# Designing a minibinder against Streptomyces KilB

A tryptophan in a loop marks one end of this site on the Streptomyces protein KilB. From there, the surface runs along helices that mix small and hydrophobic side chains with many charged ones. The binder is an 85-residue minibinder with two helices. Nothing here rests on binding measurements: every structure and outcome is a prediction.

Target sequence: MDWLAPVSAVIGGGIAVASGWTVERSRWKREDARQERDRRTALYADYLAAVLSAREQIWHASRWRELPRAERIALARNSLRDSQVYPMRDRILLVGSPRLGELSYEIVRRLTAYRDAVIEELDDSNAELHAAWDSINEARDALTVAMRTDLDSLRI

Starting binder: GELERRFSRRLARIDRATFRRSLKAFKGAEKAEAKVKEEAKGLSPEEAKKKRKELYERIIETHNEIVARFAADMAQAIRDYLAAP

A model of the two together, with the target as the first chain:
């Protein structure tokens, strides 16, 4: 009987310590995962908004016929920089999947093509401009699918 | 599954609502542009420039509001998706 009591106390103490340590480690892992989800959610939403902002600025340059041509060109040329797409794209490349990084670069290429087409023609009624607009939206749809997939890996 | 389909439908609704707001804003800008052009006919070059600047500022404000709402809607949609059981 005597050796059973000391052995039971040691086993009970070890189990309690291990259980407490395991619960605390699990809580820290969930908190870290939640913080990462919040960070990526903000980044992804902000990037999609930056893409929208750039597209809209290019579109305004194509439609604002009252502005002198040089000012319309400047508006279109500054659109991508002013929307912050470049630094956000680079952050996505660092933290996201390789696929997400690839799509983030692709949509910037399509924004660039739209900008250049607008500068060349300065008229959004052109069929090439409509195709460039649609091409951006197609890339954005693919990007949002990849963002969802990336965020799914962080669901608890 | 069903959760992913709901998320996709919500993103589509946000996109359509944003597109409708952008189109409405553009049509409003066209009408305001025409009105400013007509009003400027009787103004000095300096007064006409001021009216056009005020119009441009209002168009930029509307653009920023649309972009900010889109960012908030997208962030909330993502948060709701991640929090769903």
């Amino acid at each position: 009987m005597d050796w059973l009591a000391p052995v039971s106390a040691v086993i009970g103490g070890g189990i309690a310590v291990a259980s407490g340590w395991t619960v605390e480690r699990s809580r820290w892992k969930r908190e870290d995962a939640r913080q990462e989800r919040d960070r990526r959610t903000a980044l992804y939403a902000d990037y999609l908004a930056a893409v929208l902002s750039a597209r809209e600025q290019i579109w305004h340059a194509s439609r604002w016929r009252e502005l002198p041509r040089a000012e319309r060109i400047a508006l279109a040329r500054n659109s991508l920089r002013d929307s912050q797409v470049y630094p956000m794209r680079d952050r996505i490349l660092l933290v996201g999947s390789p696929r997400l990084g690839e799509l983030s670069y692709e949509i910037v290429r399509r924004l660039t093509a739209y900008r250049d087409a607008v500068i060349e023609e300065l008229d959004d009624s052109n069929a090439e401009l409509h195709a460039a607009w649609d091409s951006i939206n197609e890339a954005r749809d693919a990007l949002t699918v990849a963002m969802r997939t990336d965020l799914d890996s962080l669901r608890i | 599954g069903e959760l992913e389909r709901r998320f996709s439908r919500r993103l589509a609704r946000i996109d359509r609502a944003t597109f409708r707001r952008s189109l409405k804003a553009f049509k409003g800008a066209e009408k305001a542009e025409a009105k400013v052009k007509e009003e400027a006919k009787g103004l000095s070059p300096e007064e006409a420039k001021k009216k056009r600047k005020e119009l441009y500022e209002r168009i930029i404000e509307t653009h920023n509001e649309i972009v900010a709402r889109f960012a908030a809607d997208m962030a909330q949609a993502i948060r709701d998706y991640l929090a769903a059981p």

Each candidate is compared with the baseline, the best design so far. Edits always refer to the binder.

## D15W + K37Y + I78L + Y81R

Binder D15 and K37 form salt bridges with target R140 and E66, respectively. I78 rests on target T41, while Y81 packs on target R148 and hydrogen-bonds to D152 and R155. The candidate is predicted to diminish binding sharply, and no reliable pose emerges. Losing two salt bridges while placing arginine beside target arginines may be responsible, but the edits cannot be separated.

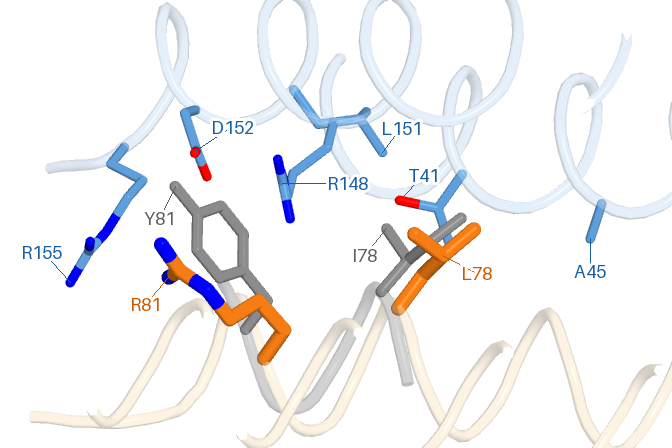
Y81R and I78L near target T41, R148, D152 and R155, with old side chains gray, new ones orange and target residues blue. In every panel, a dashed line is a polar contact in that particular model; the text follows the consensus of the predictions, so the two can differ.

## H63F + P85D

In helix 2, binder H63 packs against and hydrogen-bonds to target S53; the terminal P85 grazes target R155. Predicted binding diminishes greatly. F63 leans on target H60 instead, D85 gains nothing, and binder A84 loses its backbone bond to target R155. Either loss could contribute.

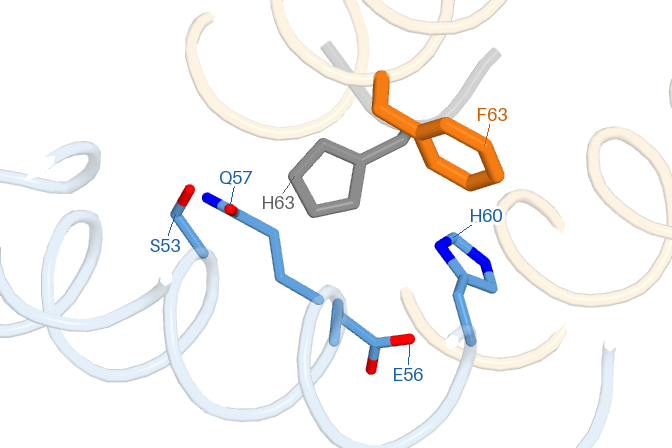
H63F beside target S53 and H60.

## L82E

Near the end of helix 2, binder L82 packs on target R37, L151 and R155. This edit is predicted to diminish binding. Glutamate keeps R37 and adds a backbone bond to R155, but leaves L151 and approaches target D38. Lost hydrophobic contact and charge repulsion probably outweigh the nearby arginines.

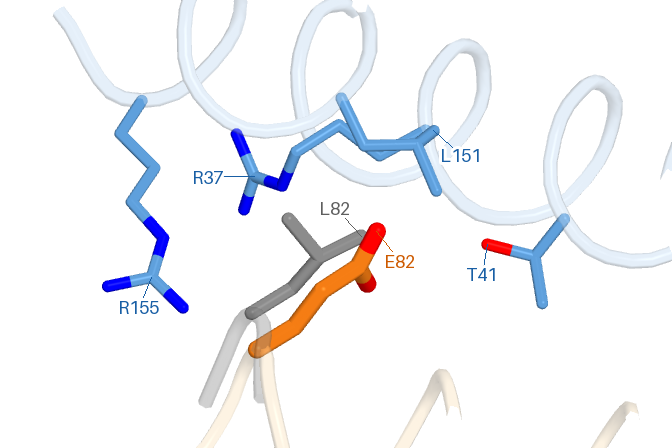
L82E among target R37, L151 and R155.

## L82Y

The same leucine, between target R37, L151 and R155, now becomes aromatic. Again, modelled binding diminishes. Tyrosine retains L151 and makes a backbone bond to R155, but packs on neither arginine. Leucine's shape seems to suit this spot better than a large ring.

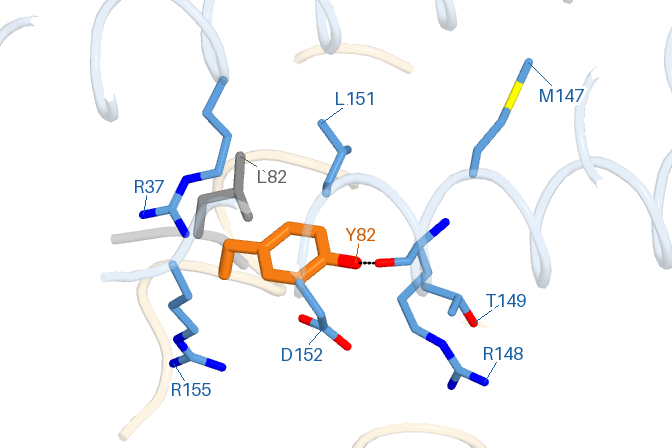
L82Y near target R37, L151 and R155.

## I59M + H63F

Binder I59 lies against the loop tryptophan, target W64, and H63 contacts target S53. The pair leaves predicted binding essentially unchanged. M59 keeps W64, F63 packs on target V10, E56 and H60, and binder K49 gains a salt bridge to target D2. The S53 hydrogen bond is evidently replaceable here, so its loss alone may not explain H63F + P85D.

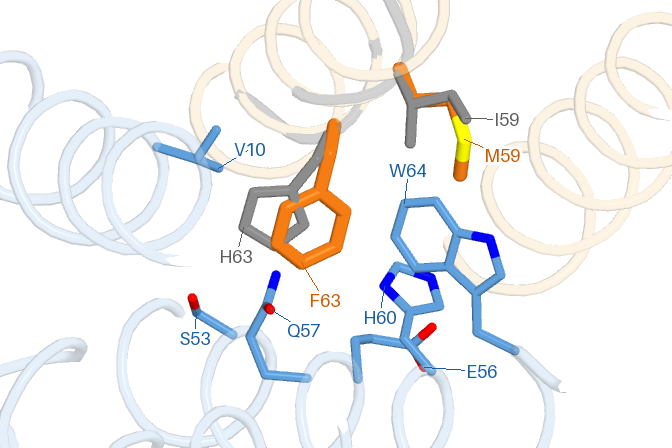
H63F and I59M near target V10, S53, E56, H60 and W64, with the old binder overlaid on the new pose.

## S22K + F26W + A71I + L82A

Binder F26 packs on target W59 and R63, and L82 on target R37, L151 and R155. S22 skims target E56, as A71 does target A45, D46 and A49. Binding is predicted to diminish severely, with no dependable pose. Enlarging three side chains while trimming L82 may spoil the fit.

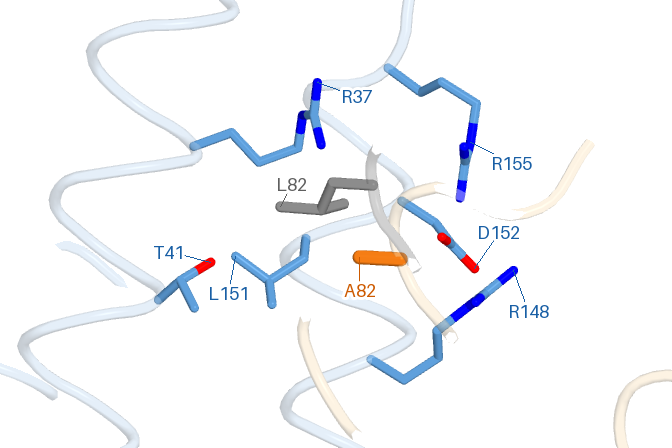
L82A near target R37, L151 and R155.

## L3E + L11M + F26A + R79E

Binder L11 rests on target T144 and F26 on target W59 and R63, while L3 and R79 only brush target R155 and T41. This candidate is also predicted to diminish binding greatly, and its placement is uncertain. Removing the F26 ring is a plausible cause, though it is not tested alone.

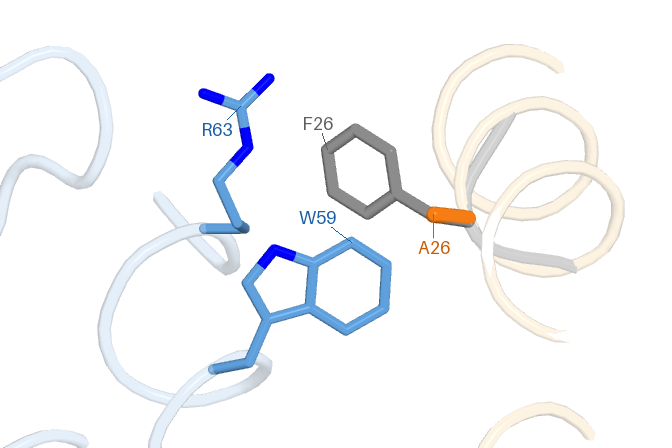
F26A near target W59 and R63, with the variant overlaid on the earlier pose.

## E30K

Binder E30, in helix 1, makes only glancing contact with target R63. The charge reversal is predicted to boost binding greatly and becomes the baseline. K30 packs on target W64 and forms a salt bridge with E66. Lysine likely serves twice: its hydrocarbon stem covers the ring while its tip pairs with the acid.

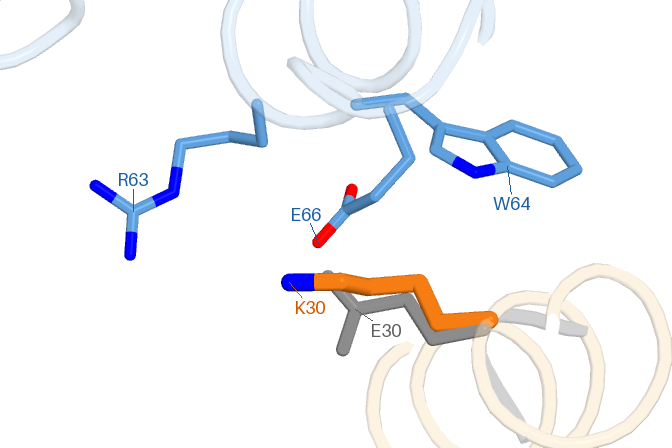
E30K beside target R63, W64 and E66, with the old binder overlaid on the new pose.

## L23G

Binder L23 sits at the fringe of target W59. Removing its side chain has no appreciable predicted effect. Glycine remains just as marginal, suggesting that this position contributes little.

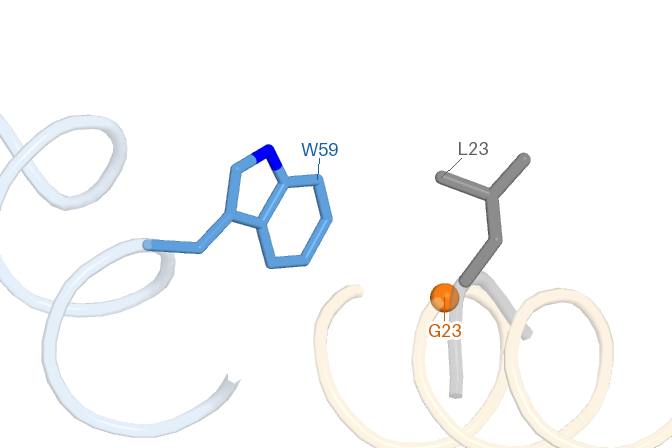
L23G near target W59.

## A29G

The methyl group of binder A29 packs on target W64. Its removal is predicted to diminish binding. Glycine scarcely reaches the ring and also favors helices less, so both packing and helix stability may suffer.

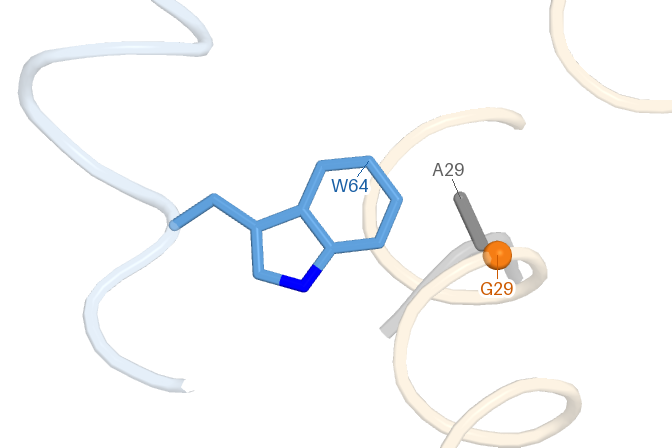
A29G beside target W64.

## H63N

Binder H63 supplies packing and a hydrogen bond at target S53. With asparagine, predicted binding diminishes. N63 loses both and only grazes target H60. Since phenylalanine is tolerated alongside I59M, a ring's bulk may matter more here than polarity.

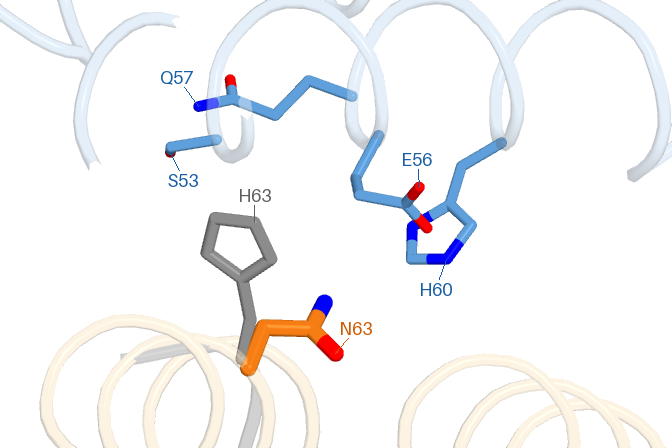
H63N near target S53 and H60.

## D15E + G28A + K30E + K37E

Binder D15 pairs with target R140, and K30 engages target W64 and E66. G28 and K37 have no lasting contact in this baseline. The set is predicted to diminish binding substantially. In a shifted pose, E15 keeps R140 but nears target D141, E30 pairs with target R63, and E37 approaches target E66. Undoing E30K probably accounts for much of the loss, with repulsion between acids adding to it.

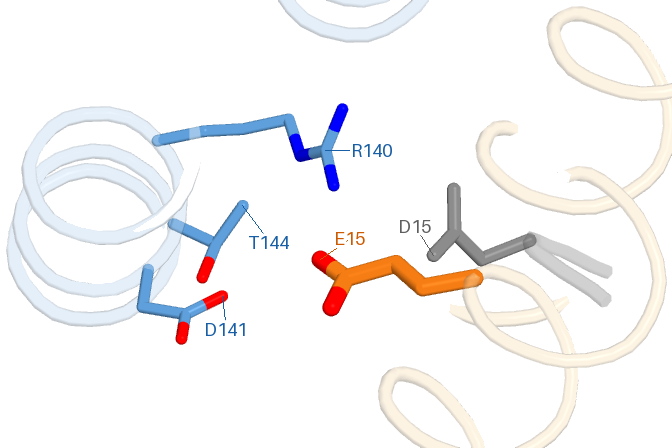
D15E near target R140, D141 and T144.

## D15S + S22K + R79M + A84I

Binder D15 bridges to target R140, and S22 now hydrogen-bonds to target E56. R79 and A84 lightly touch target T41 and R155. Modelled binding diminishes steeply. The binder docks differently: S15 has no stable partner, K22 bonds to target H60, M79 packs on target A42 and A45, and the I84 backbone bonds to target R148. These new contacts apparently cannot replace the original arrangement.

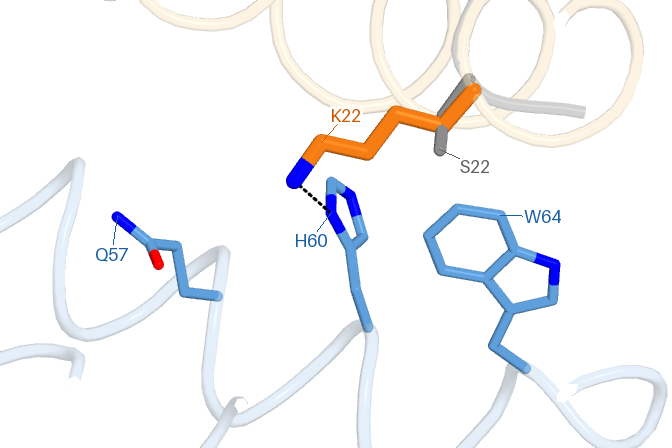
S22K near target Q57, H60 and W64, with the old binder overlaid on the new pose.

## E4G + S22V + A75V + L82V

Binder E4 packs on target R148, S22 bonds to target E56, A75 skims target T41 and A45, and L82 meets target R37, L151 and R155. Together, the edits are predicted to diminish binding. G4 nearly loses R148, V22 trades its bond for packing, V75 stays marginal, and V82 no longer reaches R155. The shortened side chains may cost more than contacts gained elsewhere return.

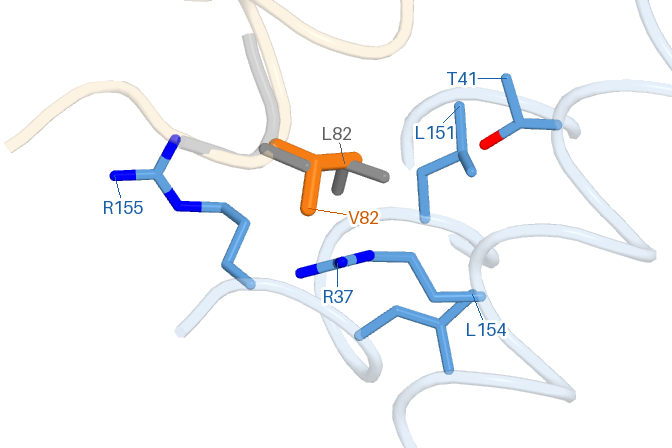
L82V among target R37, L151 and R155.

## L3Y + S22D + I59L + V67G

Binder L3 grazes target R155, S22 bonds to target E56, I59 packs on target W64, and V67 covers target A49 and S53. Predicted binding holds about level. The pose shifts, leaving Y3 and G67 without steady contacts, while L59 keeps W64. D22 packs on target W59 and bonds to H60 despite the nearby acid E56. Binder D15 switches from target R140 to R55. Gains and losses may simply cancel.

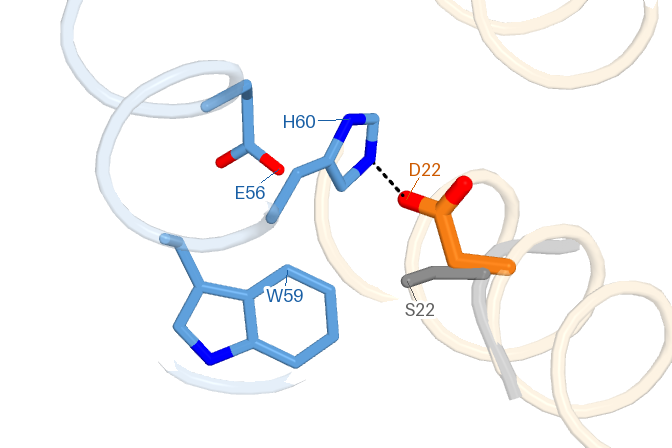
S22D near target E56, W59 and H60, with the old binder overlaid on the new pose.

## D15H + P85S

Binder D15 has its salt bridge to target R140, and P85 hardly contacts target R155. This pair is predicted to boost binding, and both edits enter the baseline. H15 packs on and hydrogen-bonds to R140, while S85 hydrogen-bonds to R155. Binder S22 loses its bond to target E56, and Y81 its backbone bond to target R155. Neutral polar groups appear to suit these arginines, although neither edit can be credited alone.

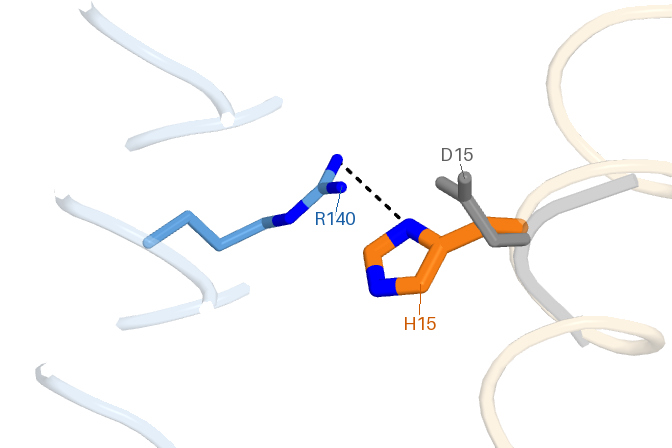
D15H beside target R140.

## S8A + F19D + S22M + E33Y

Binder F19 packs on target W133 and E33 on target W64; S22 brushes target E56, and S8 has no steady partner. The prediction is a boost in binding, so all four edits carry forward. Y33 spreads across target W64, E66 and L67, and M22 packs on target E56. D19 forms a salt bridge with target R55, though close to E56, and A8 stays free. Broader loop coverage and the new charge pair plausibly outweigh losses elsewhere, including binder M74's packing on target A45.

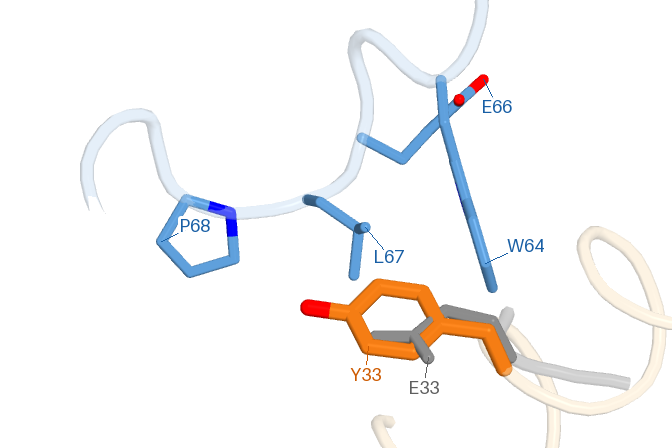
E33Y against target W64, E66, L67 and P68.

## Y81W

Binder Y81 packs on target R148 and D152 and hydrogen-bonds to the latter. Tryptophan is predicted to neither boost nor diminish binding appreciably, so tyrosine stays. W81 preserves the packing without the bond, suggesting that aromatic coverage is enough.

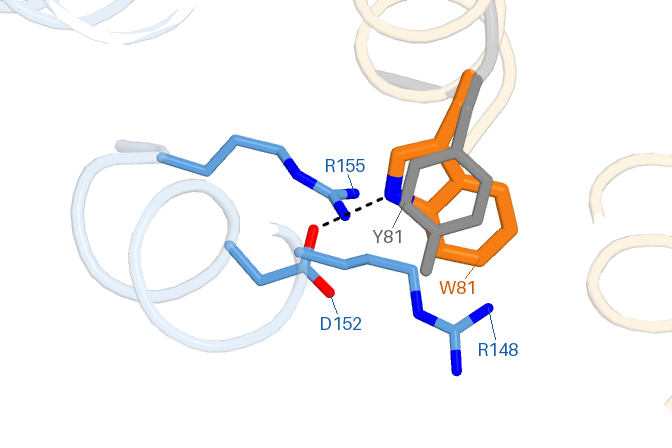
Y81W near target R148, D152 and R155.

## The final design

The best design combines S8A + D15H + F19D + S22M + E30K + E33Y + P85S. It is predicted to bind far better than the start, with a confidently modelled interface.

Final binder: GELERRFARRLARIHRATDRRMLKAFKGAKKAYAKVKEEAKGLSPEEAKKKRKELYERIIETHNEIVARFAADMAQAIRDYLAAS

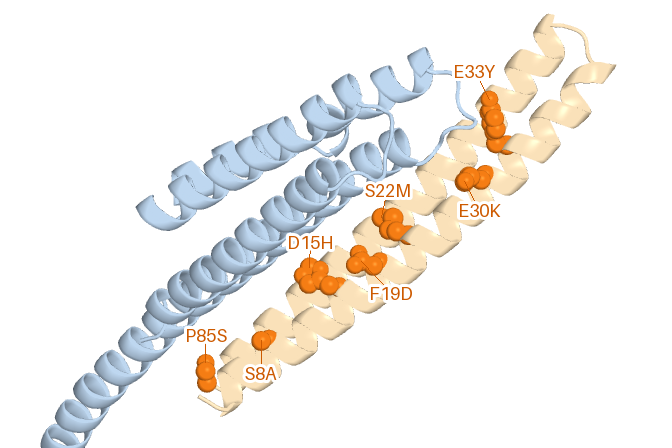
The final complex, with the target pale blue, the binder pale orange and side chains that differ from the start as orange spheres.

## What this target wants

The predictions favor surrounding target W64 with binder F26, A29, K30, Y33 and an aliphatic residue at 59. The clearest gain comes from lysine at 30, which also pairs with target E66.

Along the target helices, they favor a ring at binder 63, preferably histidine facing target S53, an aromatic at 81 against target R148, and leucine at 82 against target L151. Binder F70 covers target L48, A49 and L52, but is never varied. H15, D19 and S85 meet target R140, R55 and R155, and M22 packs on target E56; their support, like that for Y33, comes only from combined edits.

The predictions argue against glutamate at binder 30, glycine at 29, asparagine at 63, and glutamate or tyrosine at 82. Both candidates that replace F26 lose a reliable pose, so keeping it is prudent. Although the site is rich in arginine, added acids need care, because target D38, E56, E66 and D141 lie close by.